# Fitting a minibinder to a KTSC domain surface

How can a small helical protein grip a surface of acidic side chains, small hydroxyl groups and exposed backbone, all readily satisfied by water? This is the problem posed by a site on a KTSC domain-containing protein from Acinetobacter.

Target sequence: MNEDLLTLRLAVQNALLGYTTHELRAVYVKISNKIIYLTMIFDGEISEYWSEIAPEIGTEIISHFSNHSIHENFMRKDYPEKLNFPDFICVYKRYEK

Starting binder, 63 residues: MSMRELLRKLRKLVRENPLTEDDIEKIIEAIKRLYGVSEEDAQKLRNVLRQLIQERREARRSQ

Every structure here is modelled, and every verdict on binding comes from a prediction of the interface rather than a measurement.

Binder helix 1 lies against target Y19 and the helical stretch from P55 to E60, while binder helix 3 follows the target from T59 through a loop to the strand bearing I70 and E72. Each mutant alters the working design, the best binder so far, and is compared with it.

## Helix 3 along the target's strand and loop

Binder E55 sits near the like charge of target E72. What does E55K do?

The mutant outperforms the start in silico and becomes the working design. K55 forms a salt bridge with target E72, lies against I70 and hydrogen-bonds to its backbone. Turning repulsion into attraction probably explains the gain.

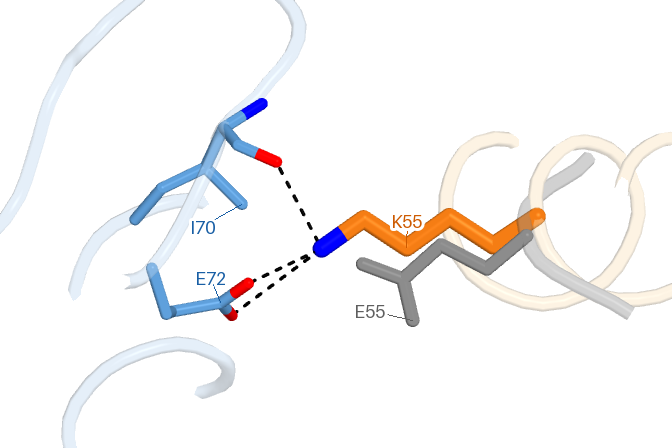
E55K beside target I70 and E72, with the old side chain gray, the new one orange and target residues blue. Each close-up shows one of several predicted models, with close polar atoms joined by dashes; the text follows the consensus of the predictions, so the two can differ.

Binder N47 hydrogen-bonds to the backbone of target S63 and touches S63, F65 and S66; binder R50 bonds to the S66 backbone. How does N47L with R50K fare?

It ranks far worse, with no reliable placement on the target. Leucine's side chain cannot hydrogen-bond and lysine has less reach than arginine, so either change could be responsible.

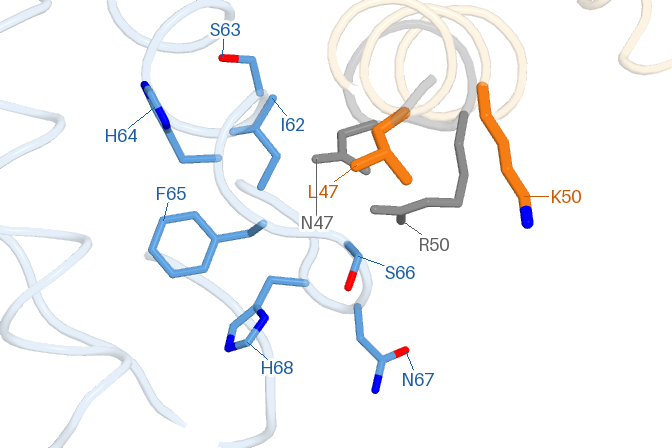
N47L and R50K beside target residues I62 through H68.

Binder R8 hydrogen-bonds to target Y19 and forms a salt bridge with E56. What if R8Q accompanies N47L instead?

The pair underperforms in silico, and its position is uncertain. Lost hydrogen bonding at binder position 47 is a suspect again, though neither change is isolated.

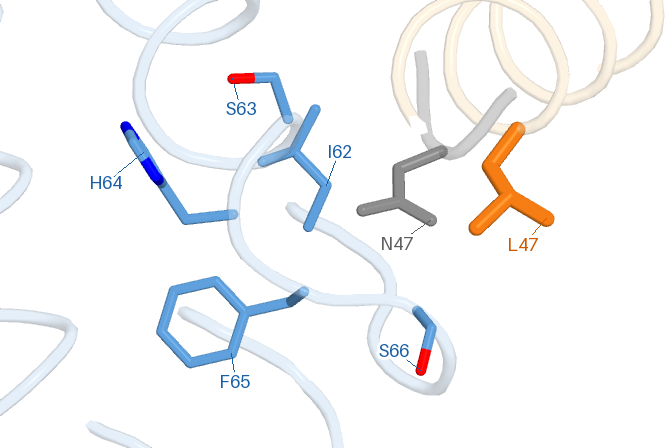
N47L beside target S63, F65 and S66.

Can N47D, similar in shape, replace the asparagine that bonds to the target's S63 backbone?

Aspartate ranks worse and yields no dependable model. It lacks asparagine's amide donor, which suggests that this position needs to donate a hydrogen bond to a backbone carbonyl.

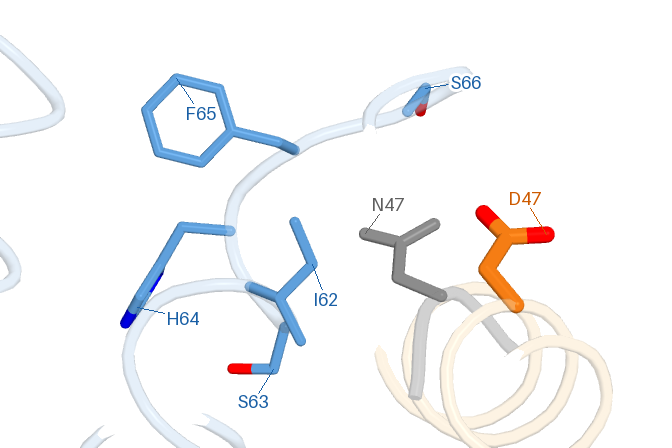
N47D beside target S63, F65 and S66.

## Around the target's helix

Binder K44 rests against target S63. What follows from K44I?

The mutant underperforms in silico, with no clear docking arrangement. A branched hydrocarbon may suit this polar surface less than flexible, charged lysine does.

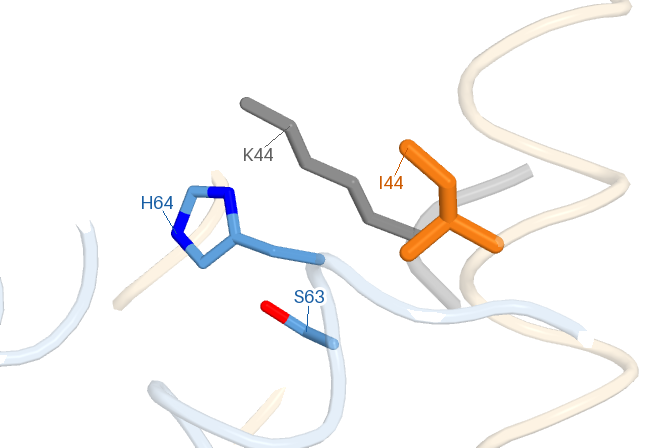
K44I beside target S63 and H64.

Binder R4 bonds to the backbone of target A15 and L17, leans on Y19 and pairs with E60. How does R4Y compare?

It ranks worse, and its contacts cannot be assigned. Tyrosine presumably cannot reproduce arginine's combination of positive charge and multiple hydrogen-bond donors.

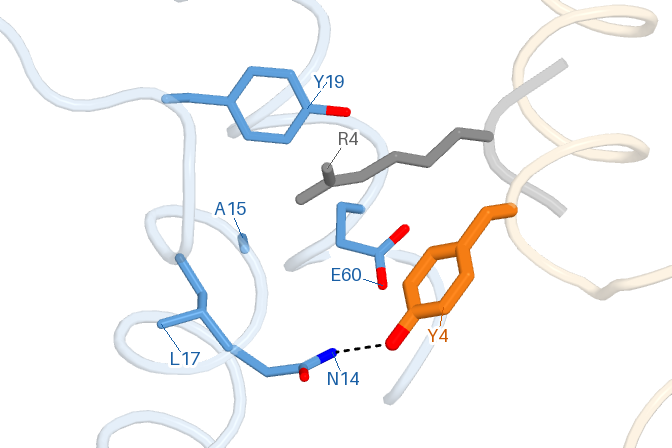
R4Y among target A15, L17, Y19 and E60.

What happens when R8N shortens the side chain that reaches target Y19 and E56?

The ranking is about the same, so the working design stays. N8 only grazes target E56, without the salt bridge or the Y19 bond. Those interactions may be dispensable, or offset by new contacts from binder R11 to target P55 and E56.

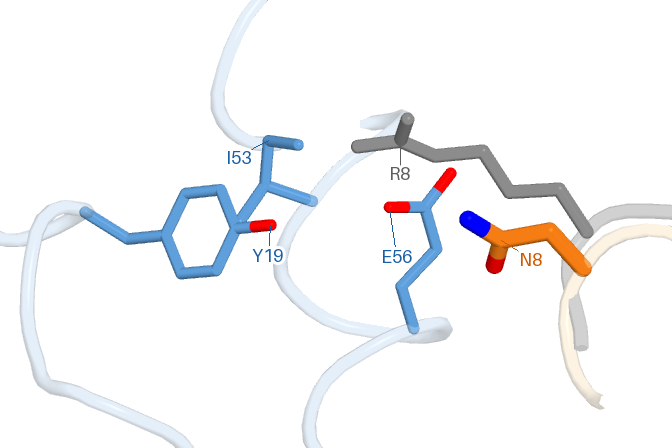
R8N near target Y19, I53 and E56.

Binder R11 lies across target P55 and T59, hydrogen-bonding to T59. Binder Q51 touches target I62, S69 and I70, bonding to the I70 backbone. What comes of R11Y with Q51I?

Together they underperform in silico, leaving the complex poorly defined. Isoleucine gives up a hydrogen-bonding group and tyrosine may fit awkwardly, but their effects cannot be separated.

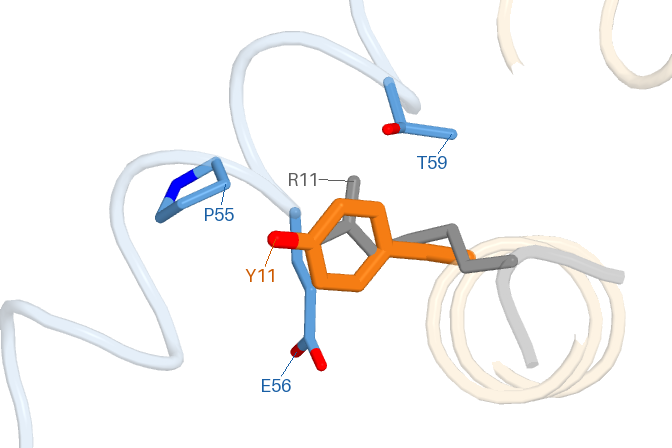
R11Y beside target P55, E56 and T59.

Binder K44 and N47 both meet target S63, and N47 also touches the adjoining loop. Where does K44E with N47S rank?

It ranks far worse, without a trustworthy placement. Glutamate may be repelled by target E60, and serine may be too short to reach the backbone.

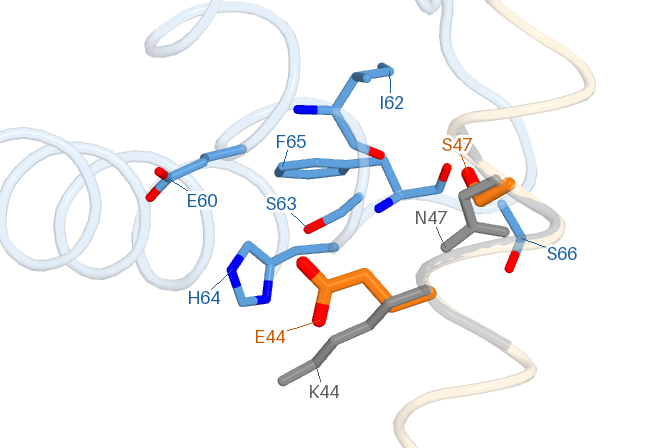
K44E and N47S, laid onto the earlier design's pose, near target E60, S63, F65 and S66.

What does R11A alone do to the side chain spanning target P55 and T59?

This mutant underperforms by a wide margin in silico, and no convincing complex emerges. Arginine's long chain and hydrogen bond, both absent in alanine, appear to anchor helix 1.

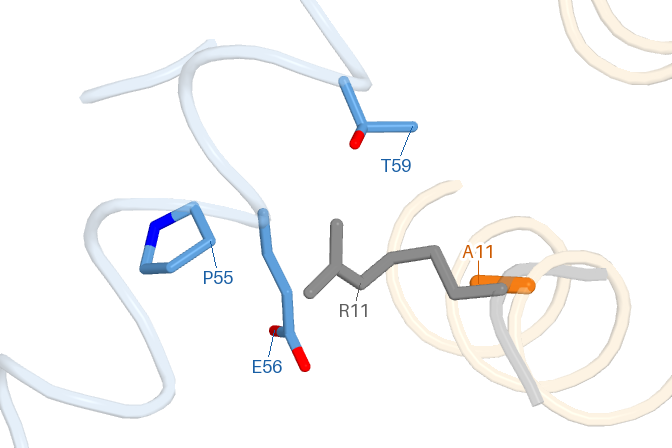
R11A beside target P55, E56 and T59.

## The strand edge and neighboring helix

Binder R33, on helix 2, has no lasting target contact, while binder Q51 bonds to the backbone of target I70. What is the effect of R33D with Q51E?

The pair ranks better, and both changes are carried forward. E51 keeps the backbone bond and touches target S69, though it no longer packs against I62 or I70; D33 stays out of steady contact. Glutamate may accept the hydrogen bond more readily, but the contacts do not show which change helps.

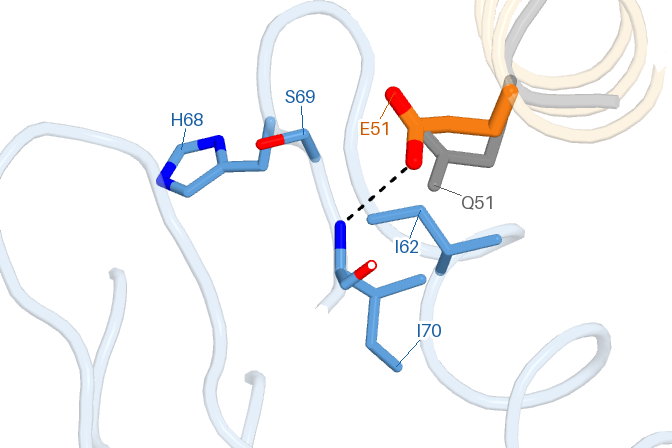
Q51E beside target I62, S69 and I70.

Binder N47 now bonds to the backbone of target F65 and H68, and binder E51 to that of I70. How does N47R with E51A perform?

It ranks far worse and cannot be placed with confidence. Arginine may crowd the loop, while alanine has no side-chain acceptor to offer the strand.

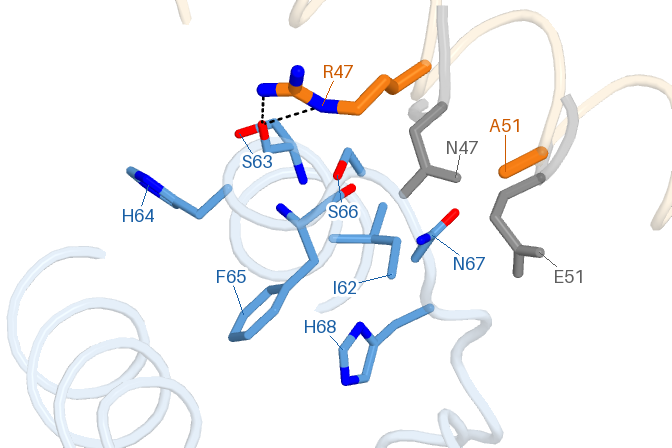
N47R and E51A with target residues I62 through H68.

Binder K44 now touches target H64. What if K44W is combined with E51M, at the contact with target S69 and I70?

The mutant underperforms heavily in silico, its geometry unresolved. Tryptophan's bulk and methionine's poor hydrogen bonding are both plausible causes.

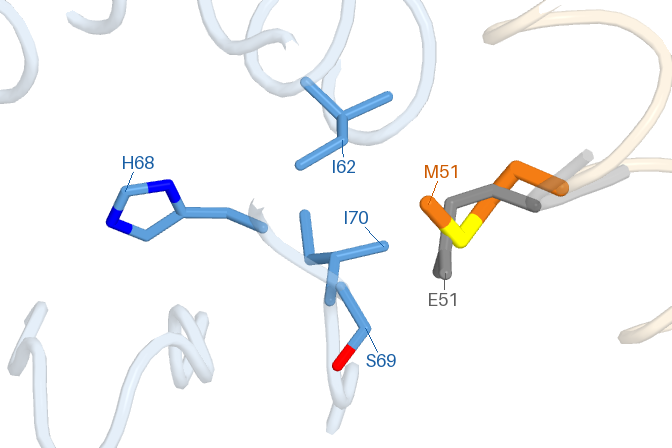
E51M beside target I62, S69 and I70.

Binder R11 now contacts target P55, E56 and T59. What results from R11N together with K44I, next to target H64?

The result ranks far worse, with no credible docking. K44I was already unfavorable in an earlier working design, and asparagine probably cannot span arginine's contacts.

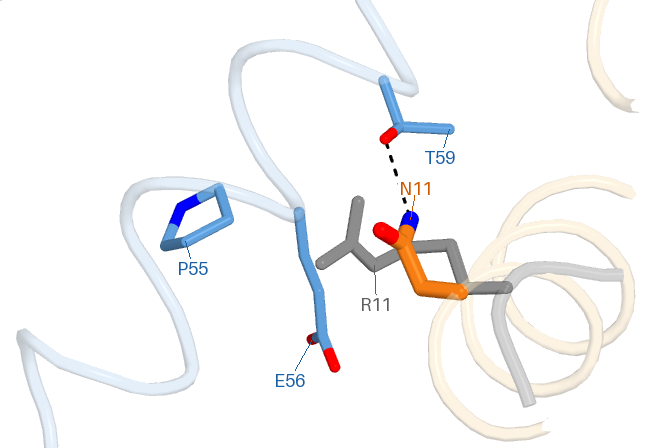
R11N beside target P55, E56 and T59.

Binder Q54, on helix 3, makes no consistent contact with the target. Does Q54R matter?

It outperforms the working design in silico and is kept. R54 only brushes target S69 and I70, while binder N47 regains its bond to the S63 backbone and binder R11 loses some contacts. Added positive charge may suit this acidic target, but the contacts offer no clear explanation.

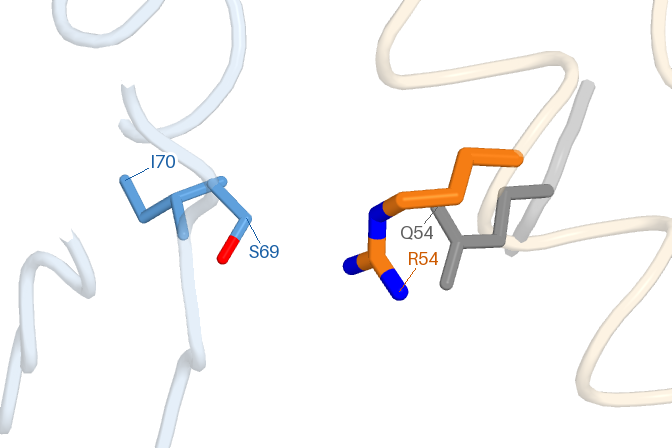
Q54R near target S69 and I70.

Binder R15, on helix 1, has no steady partner on the target; binder V48 sits against target T59 and S63. How does R15K with V48A fare?

This mutant ranks better and becomes the working design. K15 also lacks a steady partner, and A48 touches only target S63. Binder R11 gains contact with target E56, and binder K44 with H64. A smaller residue at 48 may let the helices settle closer, though neither change is tested alone.

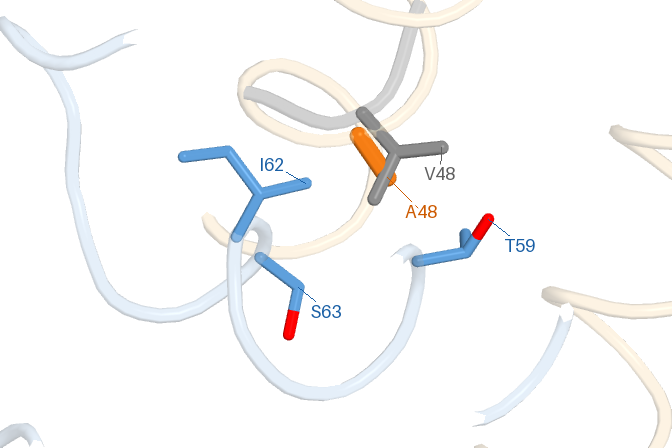
V48A beside target T59, I62 and S63.

## Helix 1 and the acidic patch

Binder R8 still engages target Y19 and E56. What does R8P do?

Proline ranks far worse. It touches target E56 but loses the salt bridge and the Y19 bond. Since asparagine lost those without evident cost, distortion of helix 1 by proline is the likelier cause.

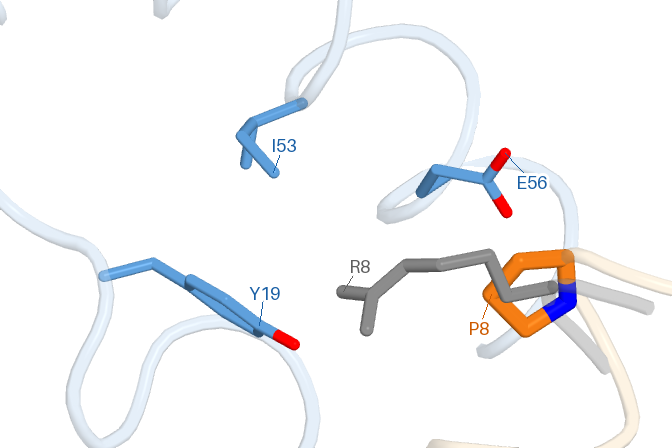
R8P near target Y19, I53 and E56.

Binder R11 covers target P55, E56 and T59, bonding to T59. What happens with R11K, which preserves the charge?

Lysine underperforms sharply in silico and gives no reliable pose. Charge alone seems insufficient; arginine's reach and flat, hydrogen-bonding guanidinium group probably matter.

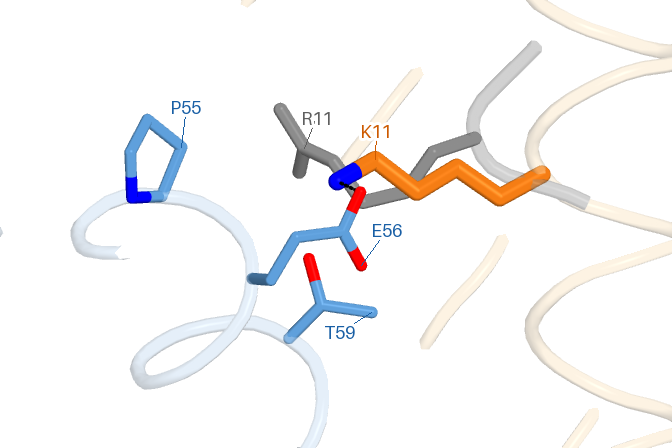
R11K beside target P55, E56 and T59.

Binder R4 bonds to the backbone of target N14, A15 and L17 and pairs with E60, while binder R54 skims the strand. What about R4I with R54Y?

The pair ranks far worse, and its interface is uncertain. Losing the R4 network is the more likely cause, in line with R4Y, but R54Y may contribute.

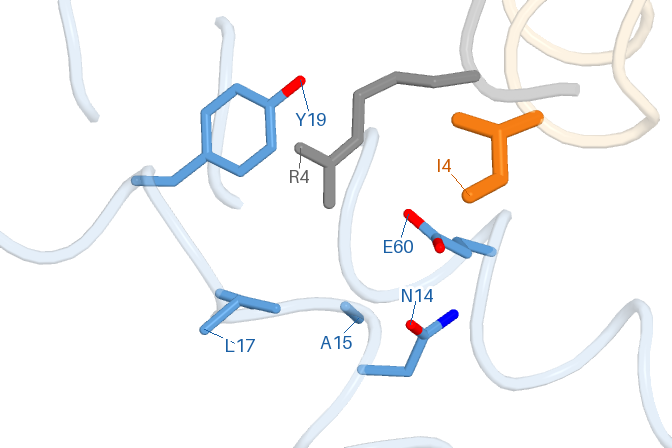
R4I among target N14, A15, L17, Y19 and E60.

## The whole interface

The best design carries R15K, R33D, V48A, Q51E, Q54R and E55K. It ranks far better than the start, and its interface is predicted with confidence.

Final sequence: MSMRELLRKLRKLVKENPLTEDDIEKIIEAIKDLYGVSEEDAQKLRNALRELIRKRREARRSQ

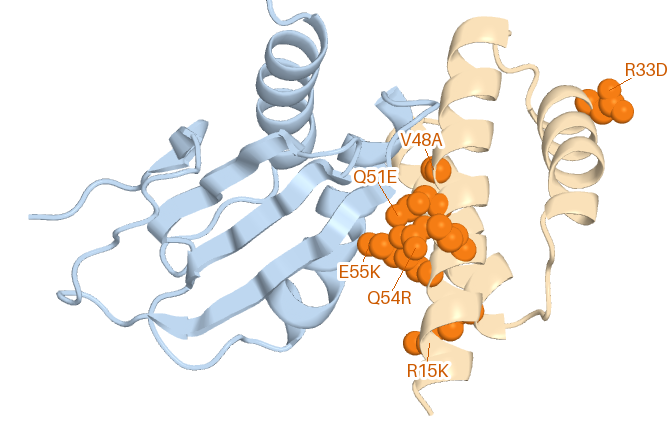
The final complex, with the target pale blue, the binder pale orange and side chains that differ from the start as orange spheres.

On binder helix 1, the predictions favor arginine at 4, joining the backbone of target N14, A15 and L17 to E60, and arginine at 11, across target P55, E56 and T59. Binder L7 packs between them but is never varied, and position 8 tolerates asparagine.

On helix 3, they favor lysine at 44 beside target S63 and H64, asparagine at 47 for the nearby backbone, a hydrogen-bond acceptor at 51 for target I70, arginine at 54 and lysine at 55 opposite target E72. Glutamate at 51 and alanine at 48 are supported only as members of paired changes.

The predictions argue against an acid facing target E72, proline within helix 1, nonpolar replacements for side chains that bond to the target's backbone, and substitutes for binder R11, even lysine.